Interviewer: The target is Lysozyme inhibitor LprI-like N-terminal domain-containing protein, from Enterobacterales.

Target sequence: MKKILIICLFSFAVSAREECNTITSSDQAHLCSFQKKDEISARLNKEYHLYINEIKKSYSSDVKLGNKLLDKVHLAQSEWMAYMNASCDIYAFQIEENSKSHTLAINHCVSEMSEKRIKEIAKMIENI

Starting antibody Fv: VH: EVQLVESGGGLVQPGGSLRLSCAASGFTFSIYGMNWVRQAPGKGLEWVGQISTKRNSYTTHYAESVKGRFTISRDDSKNSLYLQMNSLKTEDTAVYYCARELPFPSPIDDYWGQGTTVTVSS VL: DIVMTQTPLSLSVTPGQPASISCKSSQSLLNFFPQNQLNWVLQKPGQSPQRLIYEASYRDSGVPDRFSGSGSGTDFTLKISRVEAEDVGVYYCMQSKNLFTFGQGTKLEIK

Modelled complex:
């Protein structure tokens, strides 16, 4: 009766991520720009959540003061987001909207600005 | 303590007008968008509308059911949010809540008021 | 307009047992970054609503870890691993991607 085949459960879900070390087509470049932007944006979101949580812990005995700091952190992140969006519109200004090239430029700009913001937030966490 | 306190509810006839207020304290009111949400007796929550911050030019948005009849405003110097309700209908009968809403990207907690009751009845 | 559909509309649960509530949106709730703009709100009897979960899976401060949110895009789930008497109330999903829309609500009761 049939041999039980041990199937390696290497899901290409791990490999479903596009290989972006060697880009050979415009479709691959477009997909890889989203993968990079998504990864960096997820890191930024995680760092921001860490900052909020560290403030809540550090100010647990003085919630009023902690809330004042959280208000400032909220304002700073909201203004940074608006600044990033406006800056990336400038960066991509001369590229036809709704083109793959425009999207790639936006994703690149967002990725670069987000990586810098991660470092800024990490420094703010150190200074709590 | 963060607090939101609604007031101005009451009994009004169909076609009438009413102005609700929401007094905010314990946070920097001017940097947060604000919402009105209502709940008819025995019914679920229904979003009424929102107002953005000065940074975003105090832009307002409304649910279709109230558009053209309701106006949201704020006075940041008084830490106050307002809902002007005109041409009231019986289906506007509800508890009205104000809520501080933090749009993306904020993991900061939201806060709701206790509500004020509006009854539109002949 | 984004339509939010909750199921079930009513739950009756024995204390200590799990509960699960589904929420489906008519459009993806992922934003550009990508973050799910989906919230879970609880209204306990006689109380104002309070948010439990934001960004589909993050708990607000003070929310017990027996509450968990999951899902992405259009399909979302709230789970309570062990229902307690204090968990009774109406649970709403709410999208915050484009304006705001609530689901119909799910009433949780204790058997």
């Amino acid at each position: 009766m049939k041999k039980i085949l041990i199937i390696c459960l290497f899901s290409f879900a791990v490999s479903a991520r596009e290989e972006c070390n060697t880009i050979t087509s415009s479709d691959q470049a477009h997909l890889c720009s989203f993968q990079k932007k998504d990864e960096i944006s997820a890191r930024l979101n995680k760092e921001y959540h860490l900052y909020i949580n560290e403030i809540k812990k550090s100010y647990s005995s003085d919630v009023k003061l902690g809330n004042k700091l959280l208000d400032k952190v909220h304002l700073a992140q909201s203004e940074w987001m608006a600044y990033m969006n406006a800056s990336c519109d400038i960066y991509a200004f001369q590229i036809e909207e709704n083109s793959k090239s425009h999207t790639l430029a936006i994703n690149h700009c967002v990725s670069e600005m987000s990586e810098k913001r991660i470092k800024e937030i990490a420094k703010m966490i150190e200074n709590i | 303590e963060v607090q939101l306190v609604e007031s101005g509810g009451g009994l009004v006839q169909p076609g009438g007008s009413l102005r609700l207020s929401c007094a905010a304290s314990g946070f920097t009111f001017s940097i947060y968008g604000m919402n009105w949400v209502r709940q008819a007796p025995g019914k679920g929550l229904e979003w009424v509308g929102q107002i953005s911050t000065k940074r975003n030019s105090y832009t307002t948005h409304y649910a279709e059911s109230v558009k053209g009849r309701f106006t949201i405003s704020r006075d940041d110097s008084k830490n106050s949010l307002y809902l002007q309700m005109n041409s009231l209908k019986t289906e506007d009968t509800a508890v009205y809540y104000c809520a501080r809403e933090l749009p993306f990207p904020s993991p900061i907690d939201d806060y709701w008021g206790q509500g004020t009751t509006v009854t539109v009845s002949s | 307009d984004i339509v939010m559909t909750q199921t079930p509309l009513s739950l009756s649960v024995t204390p200590g047992q799990p509960a699960s509530i589904s929420c489906k949106s008519s459009q993806s709730l992922l934003n550009f970054f990508p973050q799910n703009q989906l919230n879970w709100v609880l209204q306990k009897p006689g109380q104002s609503p309070q948010r439990l979960i934001y960004e589909a899976s993050y708990r607000d401060s003070g929310v017990p870890d027996r509450f968990s949110g999951s899902g992405s895009g259009t399909d979302f789930t709230l789970k309570i691993s062990r229902v307690e008497a204090e968990d009774v109330g109406v649970y709403y999903c709410m999208q915050s991607k484009n304006l705001f829309t609530f689901g119909q609500g799910t009433k949780l009761e204790i058997k």

Designer: No binder here has been made or tested; all structures and binding effects are predictions.

Interviewer: Numbering each chain sequentially, the first round changes I to L at VH position 108 and K to L at VL position 97. What happens?

Designer: VH I108, in CDR-H3, rests against target L70 and H74, while VL K97 has no stable contact. The modelled interface improves, making this the current lead. VH L108 also reaches target I52, and VH P105 gains target Y48 and Q77, though VH L102 leaves target H74. Leucine's branching may suit this hydrophobic patch, but neither edit is isolated.

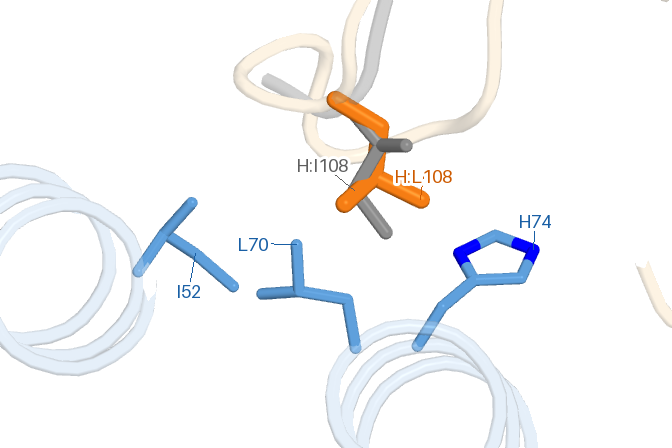
I to L at VH position 108 beside target I52, L70 and H74, with the old side chain gray, the new orange and target residues blue. In every panel, a dashed line is a polar contact in that particular model; the text goes by what most predictions agree on, which may be fewer bonds.

Interviewer: What about I to M at VH position 31, with P to L at VH position 103?

Designer: VH I31, in CDR-H1, touches target D71, H74 and L75, and VH P103 also meets that histidine. The pair is predicted to bind worse and is dropped. Methionine loses target H74 and leucine only grazes it, so looser packing there is a likely cause.

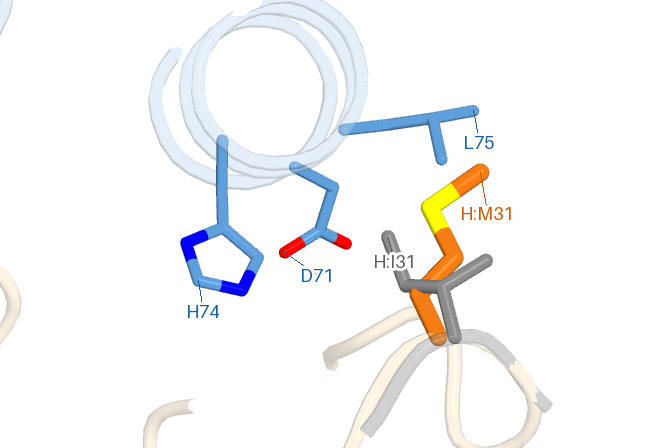
I to M at VH position 31, with target D71, H74 and L75.

Interviewer: And P to G at VH position 105, with Y to T at VL position 54?

Designer: VH P105 lies against target Y48 and Q77; VL Y54, a framework residue, packs and hydrogen-bonds with target H49. The modelled interface deteriorates sharply. Both positions largely disengage, and VH P107 loses its packing too. Glycine may let CDR-H3 shift, though either edit could contribute.

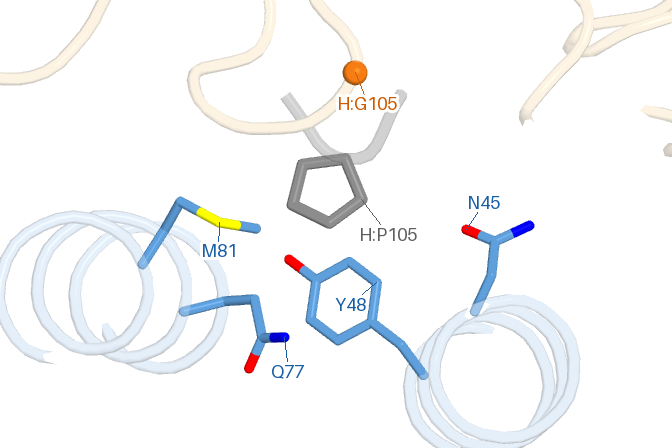
P to G at VH position 105, with target N45, Y48, Q77 and M81.

Interviewer: How do F to W at VH position 104 and P to G at VH position 107 fare?

Designer: VH F104 touches target M81. VH P107 sits against target Y48, H49 and I52, with a backbone hydrogen bond to K56. Together the edits are expected to reduce affinity. Tryptophan adds target Q77, but glycine holds nothing and VH P105 detaches. The lost proline contacts may outweigh the larger ring.

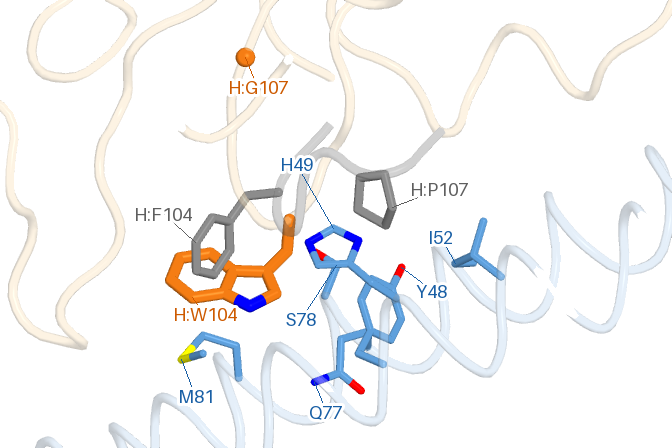
F to W at VH position 104 and P to G at 107, with target Y48, H49, I52, Q77 and M81.

Interviewer: What of P to L at VL position 34, with S to N at VL position 61?

Designer: VL P34, in CDR-L1, contacts target D38, and VL S61, in CDR-L2, hydrogen-bonds to target K56. This variant is predicted to bind far worse. It has no reliable placement on the target, so contacts cannot explain why.

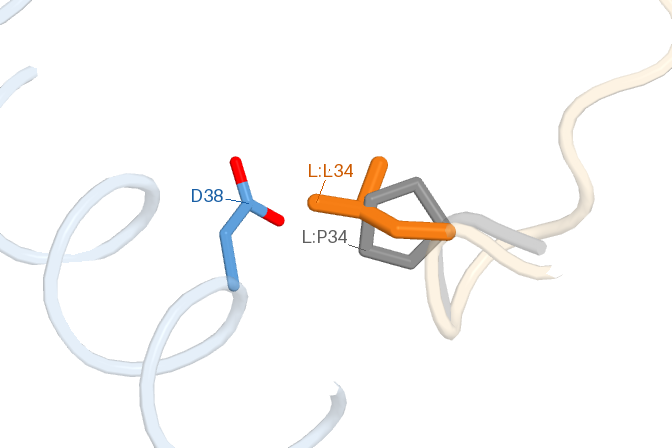
P to L at VL position 34, with target D38.

Interviewer: What does Y to T at VL position 54 do alone?

Designer: It removes the tyrosine's packing and hydrogen bond with target H49, and the modelled interface deteriorates. Threonine makes no lasting contact. VL E55 takes up the histidine, but VH P105 and P107 both lose target Y48. In this background, the tyrosine may help position CDR-H3.

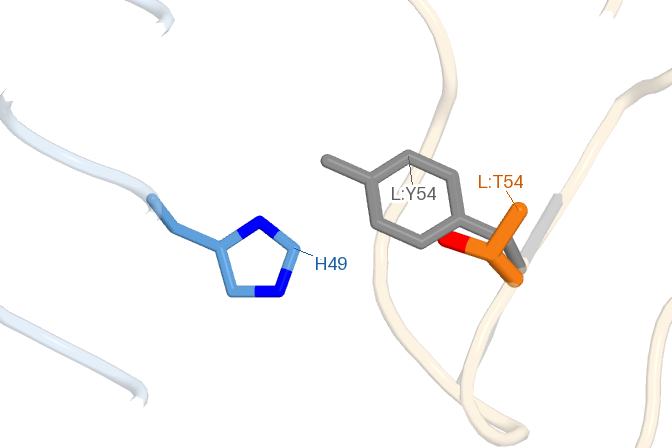
Y to T at VL position 54, with target H49.

Interviewer: And G to N at VH position 26, with F to R at VL position 32?

Designer: VH G26 skims target N67. VL F32 lies against target K37 and V110, its backbone hydrogen-bonding to that lysine. The prediction is worse binding. Asparagine stays marginal, while arginine keeps the backbone bond and adds a hydrogen bond to target N85. That probably cannot replace the lost aromatic packing.

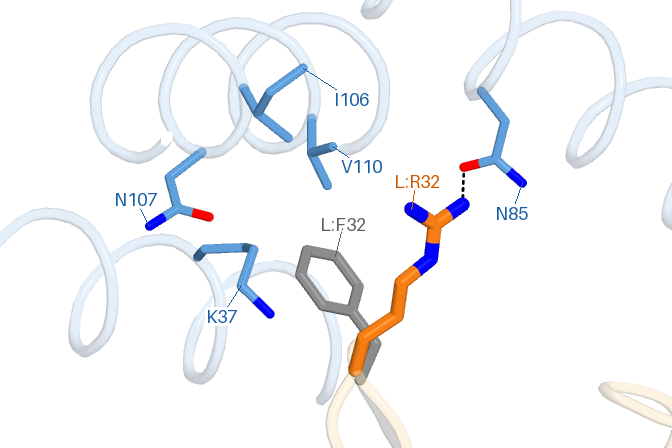
F to R at VL position 32, with target K37, N85 and V110.

Interviewer: This round pairs P to L at VH position 103 with L to D at VH position 108. The result?

Designer: VH P103 touches target H74, and VH L108 covers target I52, L70 and H74. The modelled interface deteriorates severely, so the first round's design remains the current lead. No dependable pose emerges, although burying a carboxylate among hydrophobic side chains would plausibly be costly.

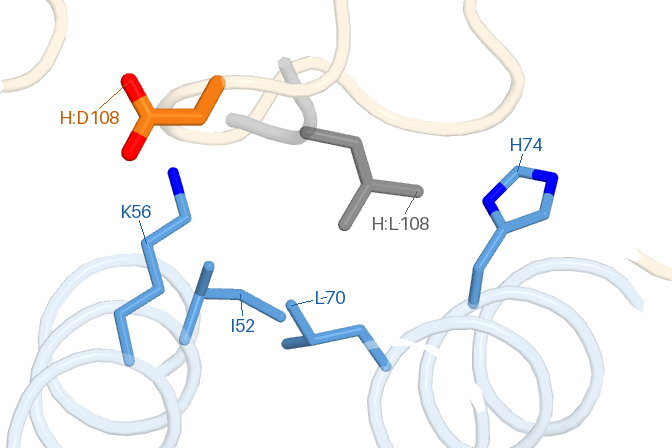
L to D at VH position 108, overlaid on the earlier design's pose, with target I52, K56, L70 and H74.

Interviewer: What about P to S at VH position 103, with F to W at VH position 104?

Designer: The proline contacts target H74 and the phenylalanine target M81. These edits are expected to enhance affinity, and both join the current lead. Serine has no stable partner, while tryptophan stays on the methionine. A freer backbone might help seat the broader ring, but the contacts don't explain the gain.

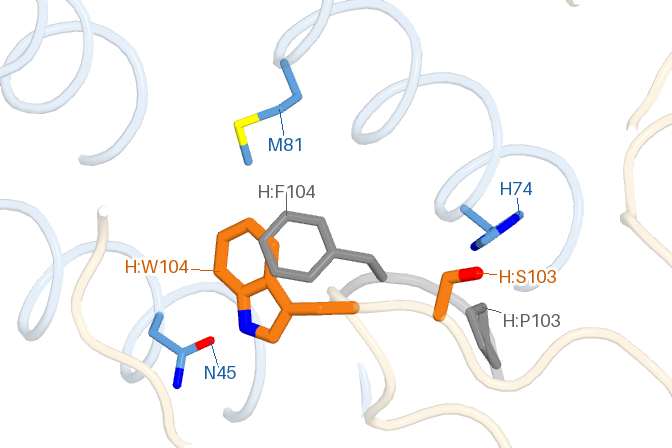
P to S at VH position 103 and F to W at 104, with target N45, H74 and M81.

Interviewer: And P to G at VH position 107 by itself?

Designer: That proline still meets target Y48, H49, I52 and K56. Without it, the design is predicted to bind far worse. Glycine keeps none of those contacts, VH L108 comes away, and VH D109 loses its salt bridge to target K56. Despite some new contacts earlier in the loop, this stretch seems to need proline's ring and rigidity.

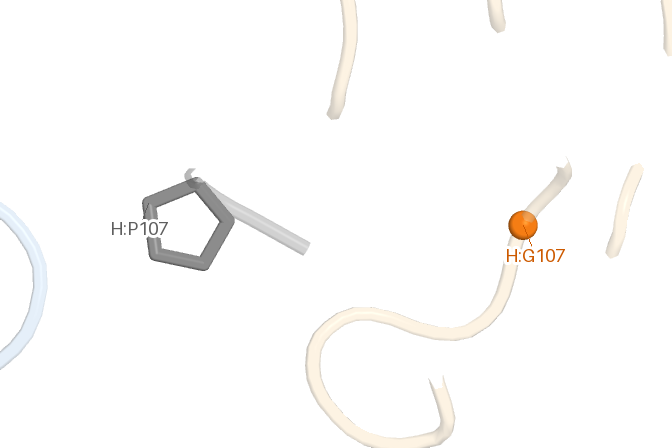
P to G at VH position 107, with the old binder overlaid on the new pose.

Interviewer: Suppose two starting residues return: S to P at VH position 103 and L to I at VH position 108?

Designer: VH S103 has no regular contact, while VH L108 here touches target L70 and H74. The pair is expected to reduce affinity greatly. Proline regains target H74, but isoleucine disengages. Since isoleucine does pack in the starting design, its fit probably depends on the surrounding loop.

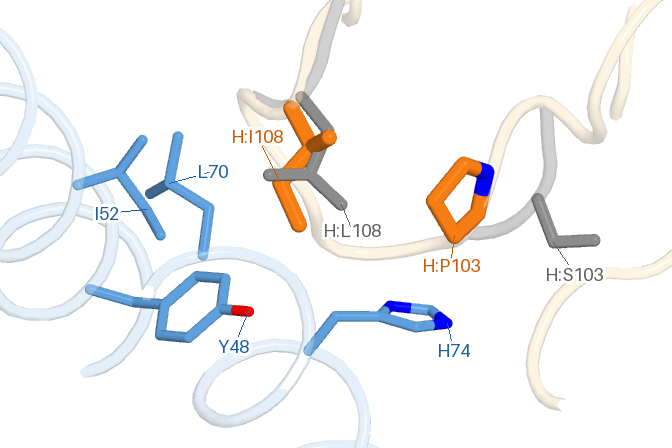
S to P at VH position 103 and L to I at 108, with target Y48, I52, L70 and H74.

Interviewer: How about P to A at VL position 34?

Designer: VL P34 leans on target D38. Predicted binding is essentially unchanged, and the current lead keeps proline. Alanine makes the same contact, suggesting that a compact side chain is enough.

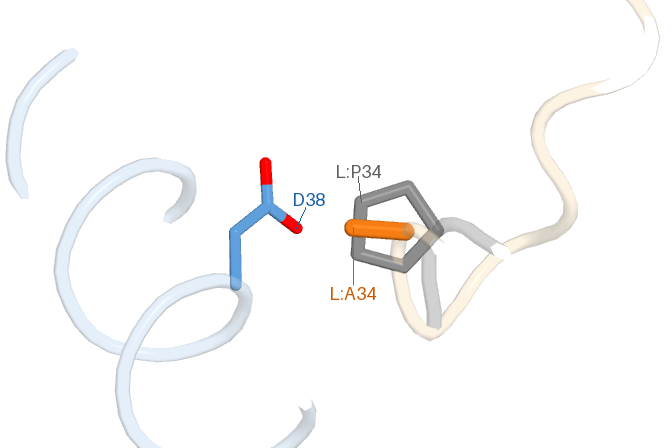
P to A at VL position 34, with target D38.

Interviewer: And F to S at VL position 32?

Designer: The ring covers target K37 and V110, and replacing it is expected to reduce affinity. Serine preserves the backbone bond to the lysine but, like arginine, loses the packing. Both results point to a need for nonpolar bulk.

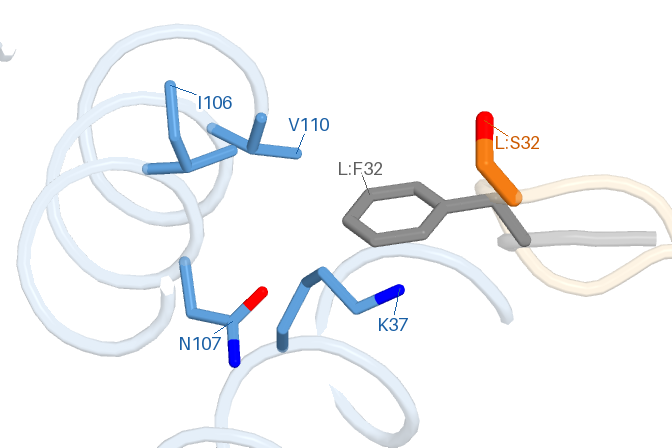
F to S at VL position 32, with target K37, I106, N107 and V110.

Interviewer: Next door, what does F to V at VL position 33 do?

Designer: VL F33 nestles against target S41, M81 and M84. The modelled interface deteriorates greatly. Valine only brushes target K37, D38 and S41, and VL F32 loses its packing too. Though hydrophobic, valine is probably too short to reach the methionines.

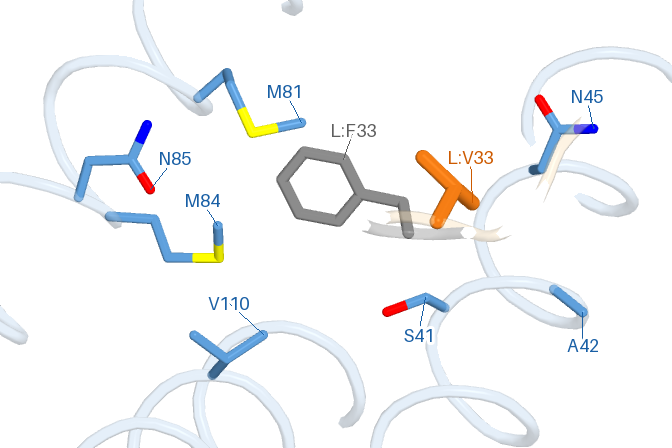
F to V at VL position 33, with target S41, M81, M84 and V110.

Interviewer: What does Y to T at VL position 54 do in the current lead?

Designer: Here the tyrosine touches target H49 without a hydrogen bond. The variant is predicted to bind better and becomes the current lead. Threonine itself has no stable contact, and VH P107 loses its bond to target K56. However, VH W104 gains a hydrogen bond to target N45, and VH S106 and the VH I31 backbone gain bonds to target H74. With VH S103 and W104 present, the smaller residue may let CDR-H3 settle differently.

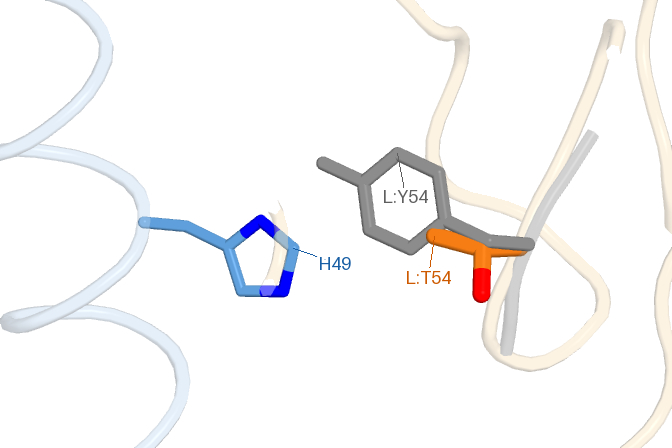
Y to T at VL position 54, beside target H49.

Interviewer: And E to D at VH position 101, with Y to I at VL position 58?

Designer: VH E101 grazes target H74, and VL Y58 rests on target H49. A large reduction in affinity is expected, so neither edit stays. Isoleucine keeps its partner, but aspartate has none, and VH I31 loses target H74. Shortening the acid or removing the aromatic ring could be responsible.

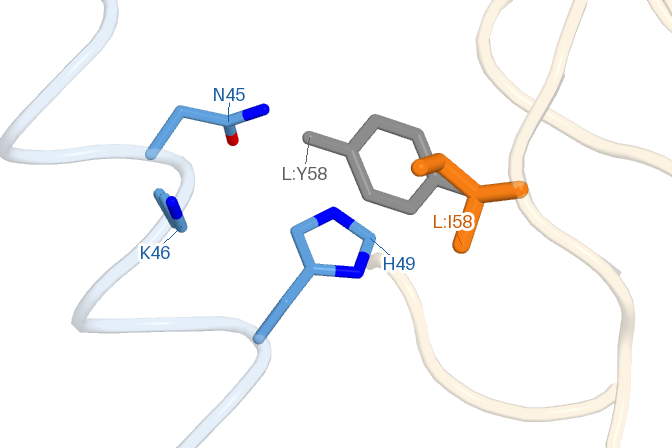
Y to I at VL position 58, with target N45, K46 and H49.

Interviewer: Which design comes out best overall?

Designer: The one carrying VH S103, W104 and L108 with VL T54 and L97. It is predicted to bind far better than the start, with a confidently modelled interface.

Its sequence: VH: EVQLVESGGGLVQPGGSLRLSCAASGFTFSIYGMNWVRQAPGKGLEWVGQISTKRNSYTTHYAESVKGRFTISRDDSKNSLYLQMNSLKTEDTAVYYCARELSWPSPLDDYWGQGTTVTVSS VL: DIVMTQTPLSLSVTPGQPASISCKSSQSLLNFFPQNQLNWVLQKPGQSPQRLITEASYRDSGVPDRFSGSGSGTDFTLKISRVEAEDVGVYYCMQSLNLFTFGQGTKLEIK

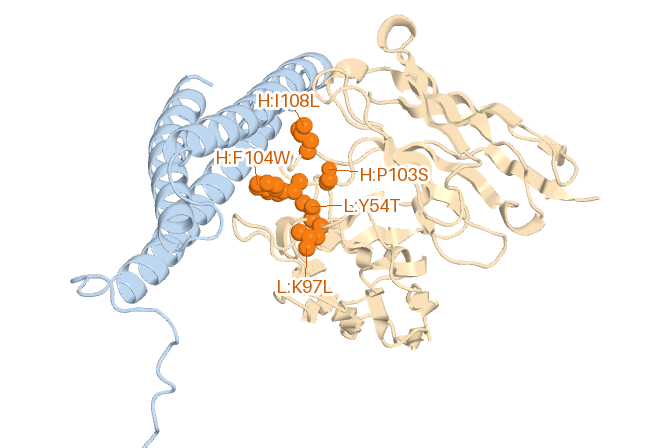
The final complex, with the target pale blue, the binder pale orange and side chains differing from the start as orange spheres.

Interviewer: So what does this target want from a binder?

Designer: The predictions favor close nonpolar packing on its helices. That means aromatics at VH 104 and VL 33 around target M81, phenylalanine at VL 32 against target K37 and V110, proline at VH 107 on target Y48, H49 and I52, and leucine at VH 108 on target I52, L70 and H74. VH I31 also covers that last histidine.

Polar contacts surround this core, though no round edits these directly: VH T28 and Y32 to target D71, VH R55 to target E79, VH D109 to target K56, and VL Q35 and E55 to target N45.

The predictions disfavor glycine at VH 107 and losing the rings at VL 32 or 33. Glycine at VH 105, aspartate at VH 108 and bulk at VL 34 look risky, but appear only in paired edits. Threonine at VL 54 is favored only alongside VH S103 and W104, so that position is best chosen together with CDR-H3.